Target, an archaeal HTH arsR-type domain-containing protein: MFTEVFGNSPQVKVIDLLVTQDDMEYTKKEIAECAEVGRSTLYTFWDTLEHYDIVRKTRRIGNTWLYRINKESPAVKALQEFQLRLVDIIVEEETKESGLGLIEHHQIEATEILT

Starting design, a 94-residue minibinder: GKEEILELFLESLASKDKEKRNELDKIAYVLSRKDQKLIERVIVIIVLDKRMHETGSKKEKRRLKLIALYLLKKWFPEYVTEEIHERIIEIANQ

Co-folded model of the target and the binder:
Amino acid sequence: MFTEVFGNSPQVKVIDLLVTQDDMEYTKKEIAECAEVGRSTLYTFWDTLEHYDIVRKTRRIGNTWLYRINKESPAVKALQEFQLRLVDIIVEEETKESGLGLIEHHQIEATEILT
Amino acid sequence: GKEEILELFLESLASKDKEKRNELDKIAYVLSRKDQKLIERVIVIIVLDKRMHETGSKKEKRRLKLIALYLLKKWFPEYVTEEIHERIIEIANQ
């Protein structure tokens, strides 16, 4: 969803992955595969992600480091909040005509919501 | 195929088993590689699931589950079986 707002650049695809999958640890190889970016392309901006505290090392397996989104970073917290606000917009648009926003006003039985 | 993966995604979402729910993120990411519009819809569902587990409010948790079920049925109607639908409704009413 960041790619819809900011464009489909390699950097945005990687950030979209890591912010969405915030409990996952990855190798750089896995990040490139999952975000659909070339590994050489990922390496060109990896240091920038570390510089701005977007990612952090978590642990080492053999000669390979694992990374995750850095939830302690104020920049990452702002990205997560931005994602939540985008989700709220989409949810509101998709539920506007359903009466689903009235659940707290009406004790709508769950069996009736999707019929 | 993506149909089987979507079924696994829906089963994980409907499950009370914490291990299967923890795998939801991995399943969602495999799905998201297939289609940009699918990516957006899957992200919305993942975010709703995370908010459900982070909230301390039983009322808000039930509200979020009902919204998620509605969107799943709207966006993925061919994969929301009667069994999955009933399981999610049971969870929402508890």

The starting design met the target with three helices. Helix 2 lay against target Leu17, Gln21, Met24 and Cys34. Helix 3 covered target Met1, Thr20, Val87, Ile90 and Val91, with salt bridges to target Asp22 and Asp88 alongside. Helix 4 ran from target Glu94 to Leu100 and Leu114. All structures and binding changes described here came from computation, and none was observed in an experiment.

## Variant 1: K26R

Binder Lys26, in helix 2, rested against target Met24. Put simply, K26R was predicted to make the binder stick far less tightly than the starting design. The variant could not be placed reliably on the target. Arginine keeps both the charge and the long stem of lysine, so the Met24 contact offered no explanation.

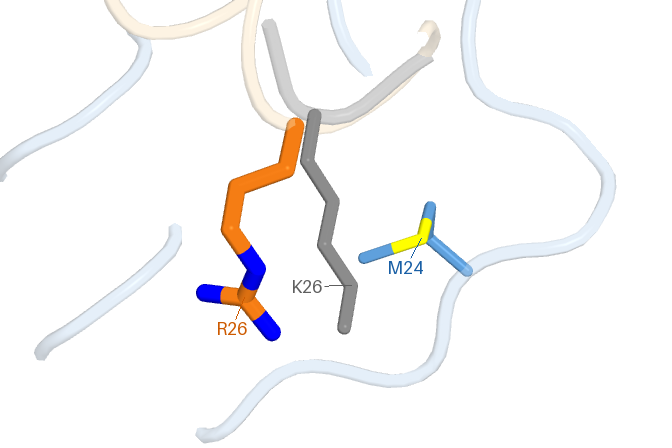
K26R overlaid on the earlier pose near target Met24, with the old side chain gray, the new one orange and target residues blue. The close-ups each come from a single predicted structure, whose polar contacts are dashed; the discussion ignores those that don't recur across predictions.

## Variant 2: Y29S

Binder Tyr29, also in helix 2, lay against target Leu17, Gln21 and Cys34. Predicted binding after Y29S was much weaker, and no dependable complex emerged. Serine is too small to cover the same surface, so losing the ring probably left a gap.

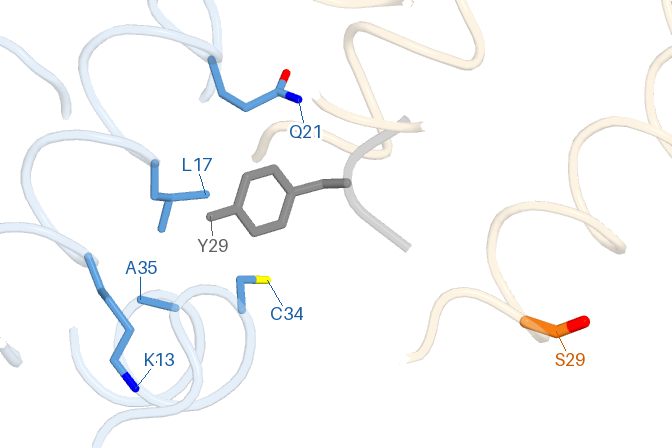
Y29S overlaid on the earlier pose, with target Leu17, Gln21 and Cys34.

## Variant 3: K26Y/R51S/K74M

Binder Lys26 touched target Met24, Arg51 touched target Leu84 and paired with Asp88, and Lys74 held target Glu94 by a salt bridge and a backbone hydrogen bond. The computed change in binding for K26Y/R51S/K74M was a large decrease. The binder's position became uncertain. Removing positive charges opposite acidic residues was a plausible cause, though no single mutation could be blamed.

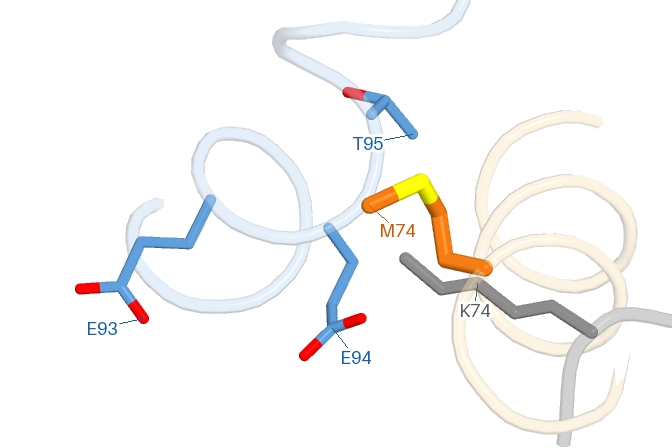
K74M overlaid on the earlier pose, with target Glu93, Glu94 and Thr95.

## Variant 4: I43W

Binder Ile43, in helix 3, sat against target Met1 and Thr20. I43W was predicted to make the binder hold on far more tightly, and this became the best design so far.

Tryptophan kept those contacts, reached target Gln83, Leu86 and Val87, and hydrogen-bonded to target Thr20. Elsewhere, binder Lys18 gained a salt bridge to target Asp23 and binder Trp75 a hydrogen bond to target Glu94, while binder Val44 lost touch with target Val87. In this background, the larger ring may have helped settle the whole interface.

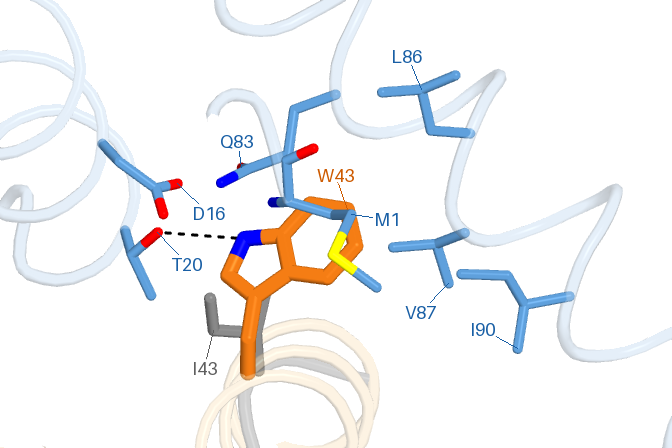
I43W among target Met1, Thr20, Gln83, Leu86 and Val87.

## Variant 5: K26R

With Trp43 now in place, binder Lys26 still touched target Met24. Modelled binding after K26R was about the same, and the mutation was not kept. Arginine made the same contact. The contrast with variant 1 suggested that its effect depended on the rest of the binder.

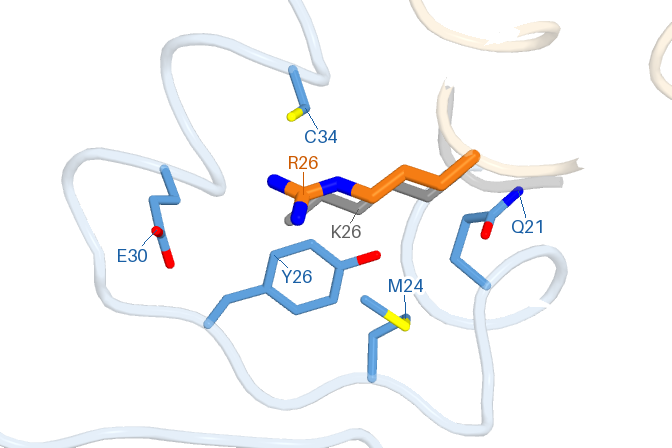
K26R near target Met24, Glu30 and Cys34.

## Variant 6: R33Y/V44F/A92M

Binder Arg33 formed a salt bridge with target Glu36, Val44 touched target Ile90, and Ala92 in helix 5 only grazed target Ala110 and Leu114. For R33Y/V44F/A92M, the prediction was a steep fall in binding, with no reliable placement. Phenylalanine or methionine may have crowded the interface, and tyrosine could not supply the charge, but these effects were not separated.

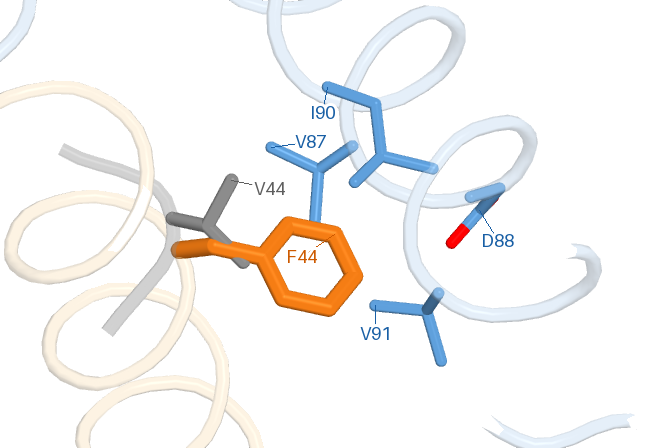
V44F overlaid on the earlier pose, with target Val87, Ile90 and Val91.

## Variant 7: Q36L

Binder Gln36, in helix 3, brushed target Thr3, Glu4 and Asn8. Q36L was expected to loosen the binder's hold greatly. The model found no convincing pose. Leucine cannot hydrogen-bond through its side chain and may have suited this polar patch poorly, although such light contacts hardly accounted for so large a loss.

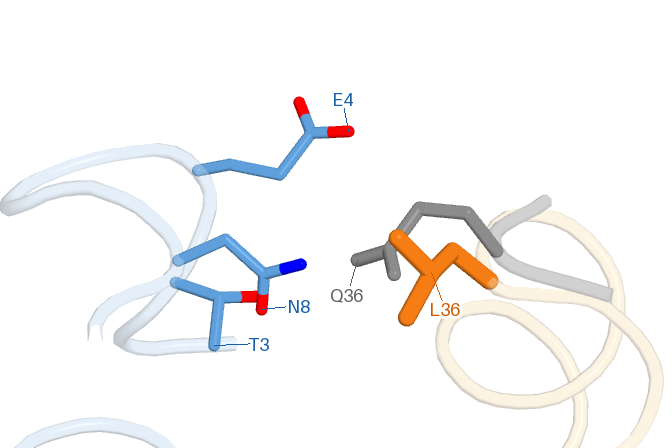
Q36L overlaid on the earlier pose, with target Thr3, Glu4 and Asn8.

## Variant 8: L71F

Binder Leu71, in helix 4, lay against target Glu94 and Thr95. Binding after L71F was computed to be much weaker, and the arrangement of the complex was left unclear. The larger, rigid ring probably did not fit where leucine had met the target helix.

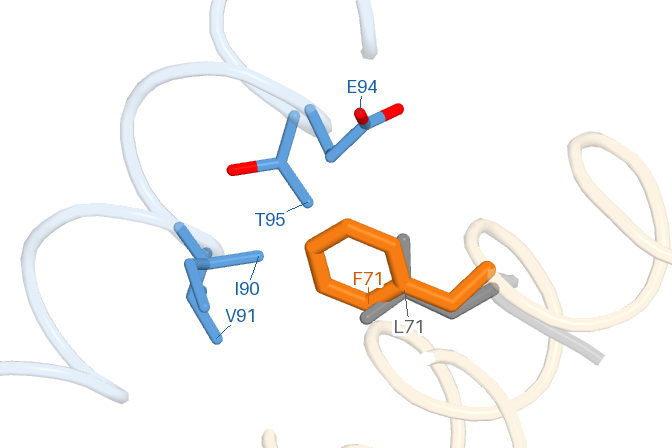
L71F overlaid on the earlier pose, with target Val91, Glu94 and Thr95.

## Variant 9: K18Y

Binder Lys18, in helix 2, formed a salt bridge with Asp23 in a target loop. The predicted effect of K18Y was a large drop in binding. Tyr18 and binder Asn22 both hydrogen-bonded to target Asp23, but the charge pair was gone, as was the one between binder Arg33 and target Glu36. Neutral hydrogen bonds seemed a poor substitute for a positive charge here.

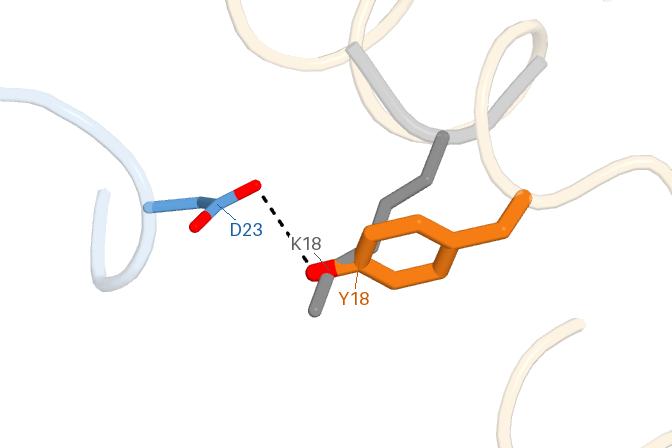
K18Y beside target Asp23.

## Variant 10: N22R/K50Y/R51Y

Binder Asn22 skimmed target Gln21, Asp23 and Met24. Binder Lys50 paired with target Asp22, while Arg51 paired with target Asp88 and touched Leu84. N22R/K50Y/R51Y made the binder stick far less tightly in the model.

Arg22 formed a salt bridge with target Asp23, but binder Lys18 lost its own. Tyr50 made no lasting contact, and Tyr51 kept only target Leu84. The likely cost was leaving target Asp22 and Asp88 without their partners.

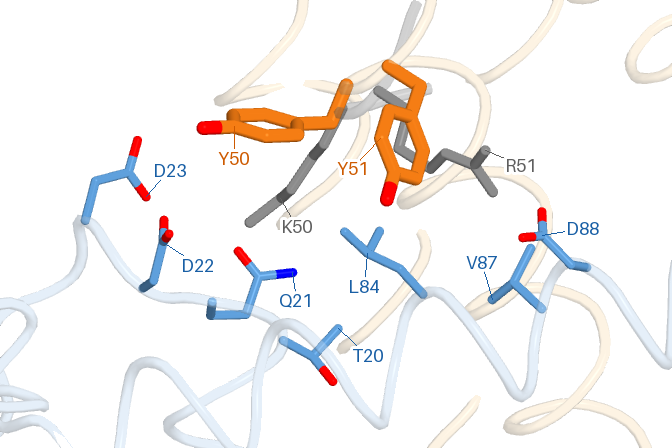
R51Y and K50Y, with target Asp22, Leu84 and Asp88.

## Variant 11: K26R/E54K/L69V

Binder Lys26 touched target Met24, Glu54 in helix 3 had no persistent contact, and Leu69 in helix 4 touched target Leu114. Predicted binding after K26R/E54K/L69V was stronger, and all three mutations were carried forward with Trp43.

Arg26 and Val69 kept the old contacts, while Lys54 formed a salt bridge with target Asp22. Binder Gln36 also gained a hydrogen bond to target Glu4. Reversing a negative charge near an acidic loop was a reasonable explanation, since K26R alone had changed little in this background, but E54K and L69V were never tested singly.

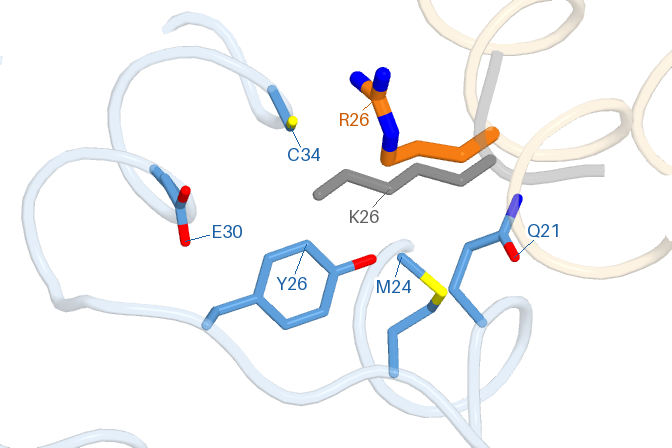
K26R near target Met24, Glu30 and Cys34.

## Variant 12: R62Y/V69I/W75H

In helix 4, binder Arg62 hydrogen-bonded to the backbone of target Ile108, Val69 touched target Leu114, and Trp75 both leaned on and hydrogen-bonded to target Glu94. The computed change for R62Y/V69I/W75H was a large decrease in binding.

Tyr62 only grazed target Ala110, Ile69 stayed on target Leu114, and His75 lost steady contact. Binder Arg33 also let go of target Glu33 and Glu36. Losing the tryptophan may have mattered, but the mutations were confounded.

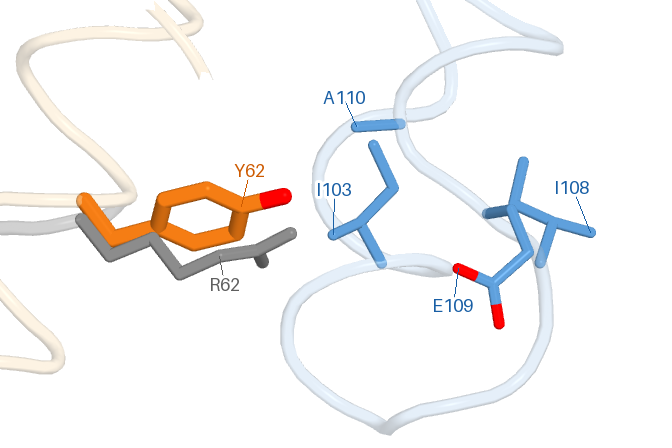
R62Y with target Ile108, Glu109 and Ala110.

## Variant 13: K59Q

Binder Lys59, in helix 4, had no consistent contact with the target. K59Q was predicted to leave the binder sticking about as before, and was not adopted. Glutamine found no partner either, so the charge here appeared dispensable.

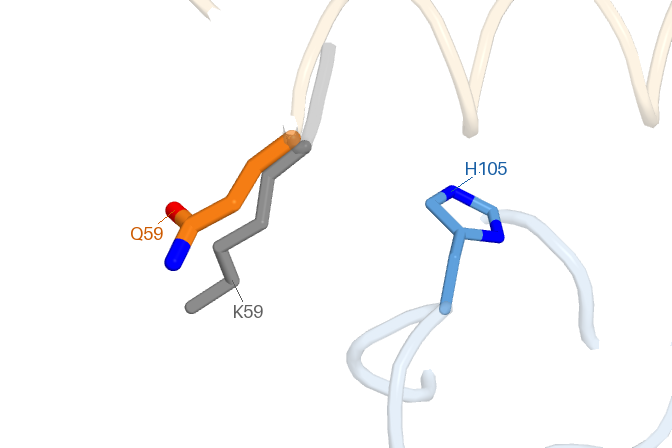
K59Q near target His105.

## Variant 14: W43I

Binder Trp43 by now touched target Met1, Thr20, Gln83, Leu86, Val87 and Ile90, and hydrogen-bonded to target Asp16 and Thr20. Modelled binding after W43I, a return to the original residue, was stronger, making this the best design so far.

Isoleucine kept only target Met1 and Thr20. However, binder Val44 regained target Val87, and binder Tyr29 gained contact with target Thr20 and a hydrogen bond to the backbone of Leu17. The salt bridge from binder Arg33 to target Glu36 was lost. With K26R/E54K/L69V present, the smaller residue perhaps let its neighbours sit closer, though the contacts did not fully explain why the preference had reversed.

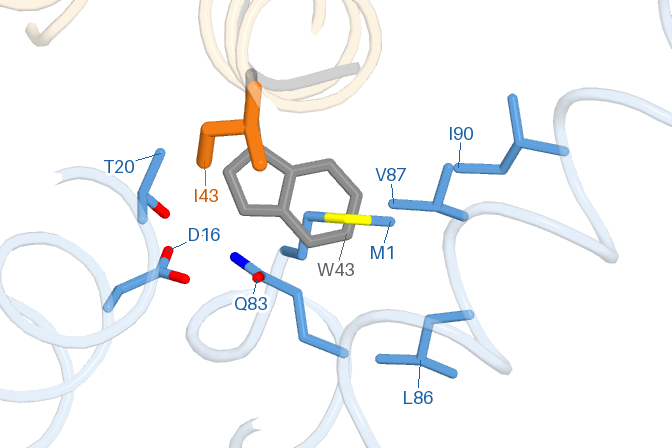
W43I among target Met1, Asp16, Thr20, Val87 and Ile90.

## Variant 15: N22L

Binder Asn22 rested on target Met24. No appreciable change in binding was predicted for N22L, and asparagine stayed. Leucine touched target Asp23 as well as Met24, and binder Lys50 gained hydrogen bonds to the backbone of target Val19 and Thr20. The position seemed to accept polar and nonpolar residues alike.

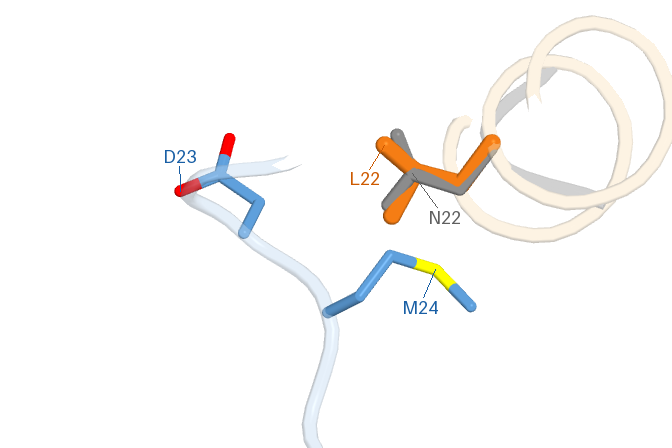
N22L beside target Asp23 and Met24.

## Variant 16: K18R

Binder Lys18 still lay against target Asp23 and formed a salt bridge with it. Put simply, K18R was expected to leave the binder holding on about as tightly, so lysine was retained. Arginine preserved the salt bridge. Together with K18Y, this suggested that positive charge mattered more than which residue supplied it.

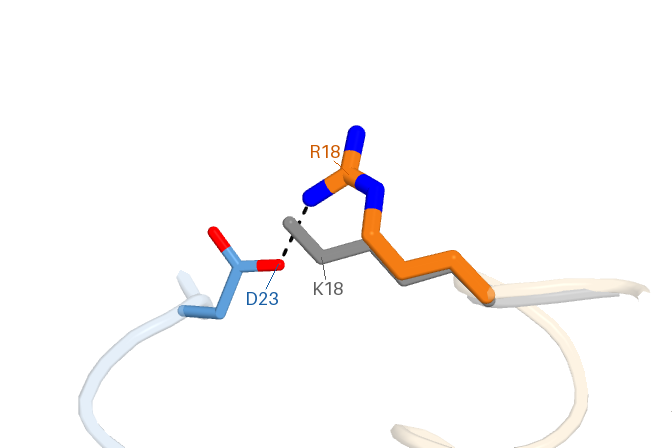
K18R beside target Asp23.

## Variant 17: R26Q

Binder Arg26 lay across target Met24 and Cys34. Binding after R26Q was predicted to be much weaker. Glutamine kept Met24 but no longer reached Cys34. Its shorter, uncharged side chain may have been less suited to this acidic region, though charge alone could not explain the different results for lysine and arginine in variant 1.

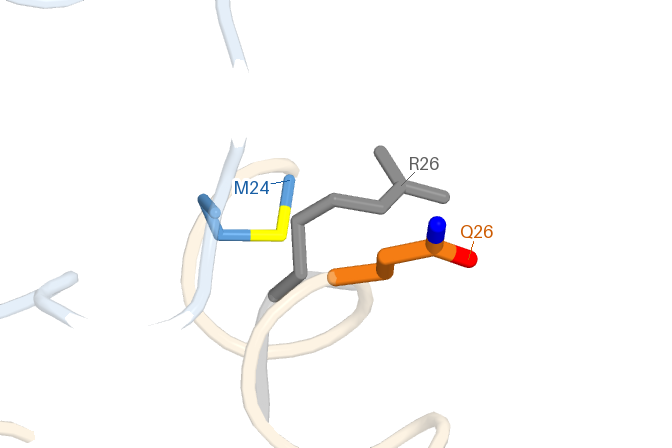
R26Q beside target Met24, with the earlier binder overlaid on the new pose.

## Variant 18: R62Q

Binder Arg62 donated a hydrogen bond to the backbone of target Ile108. The computed change in binding for R62Q was negligible, and the mutation was set aside. Glutamine made no stable contact, so that hydrogen bond apparently contributed little.

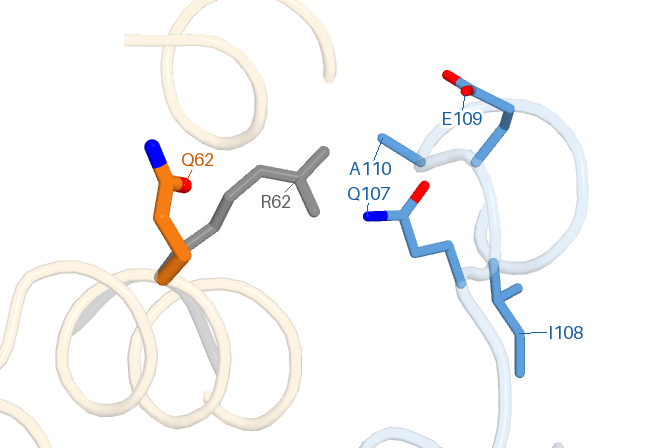
R62Q near target Gln107, Ile108 and Ala110.

## Variant 19: R62M

Binder Arg62, still bonded to the backbone of target Ile108, was next changed to methionine. R62M was predicted to leave the binder sticking much as before, and was not kept. Methionine also failed to engage the target. Losing this hydrogen bond was therefore unlikely to explain variant 12 by itself.

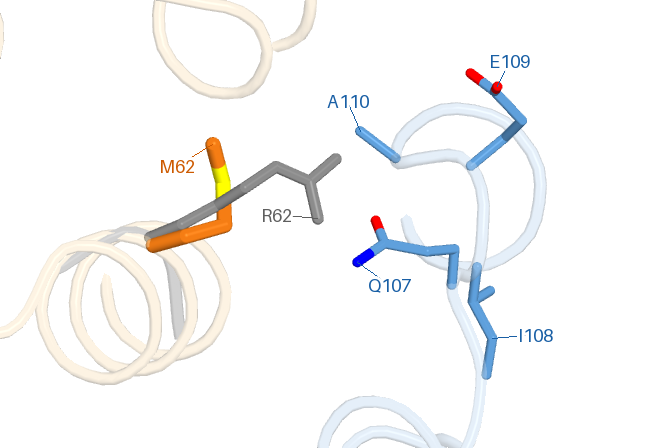
R62M near target Gln107, Ile108 and Ala110.

## The final design and the target's preferences

The best design overall was variant 14, which differed from the start by K26R/E54K/L69V. It was predicted to bind far more strongly than the starting design, with a confidently modelled interface.

Final sequence: GKEEILELFLESLASKDKEKRNELDRIAYVLSRKDQKLIERVIVIIVLDKRMHKTGSKKEKRRLKLIAVYLLKKWFPEYVTEEIHERIIEIANQ

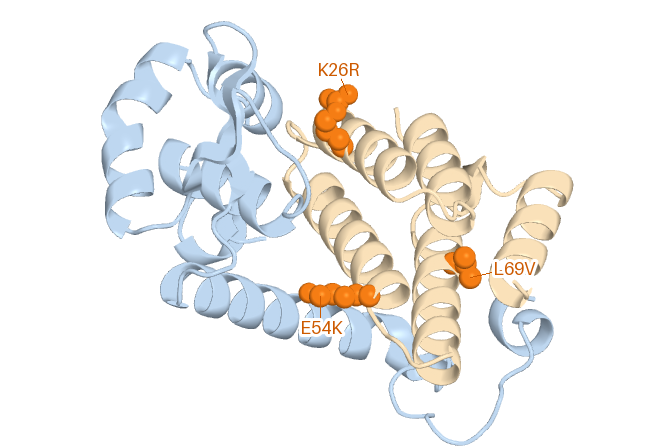
The final complex, with the target pale blue, the binder pale orange and the side chains changed from the start as orange spheres.

The predictions favored a closely fitted hydrophobic core. Binder Ile43, Val44, Val47, Leu48 and Ile67 covered target Met1, Thr20, Val87, Ile90 and Val91. Binder Tyr29 supplied a ring against target Leu17, Tyr70 and Trp75 supplied rings along target Ile90 to Leu100, and Val69 and helix 5 met target Leu114. Shrinking position 29 or enlarging position 71 was strongly disfavored, while the preferred size at 43 depended on the other mutations.

Around that core, the predictions favored long, positive side chains facing the target's acids: lysine or arginine at binder position 18 for target Asp23, Lys50 for target Asp22, Arg51 for target Asp88 and Lys74 for target Glu94. The last three were only changed in combinations, and the salt bridge from binder Lys54 was not among the final contacts, so those individual roles remained less certain. Binder positions 22, 59 and 62 tolerated the single mutations tried. The changes to avoid, on these predictions, were neutralizing the charge pairs, shortening binder Arg26 to glutamine, and putting leucine in place of binder Gln36 beside the target's polar N-terminal patch.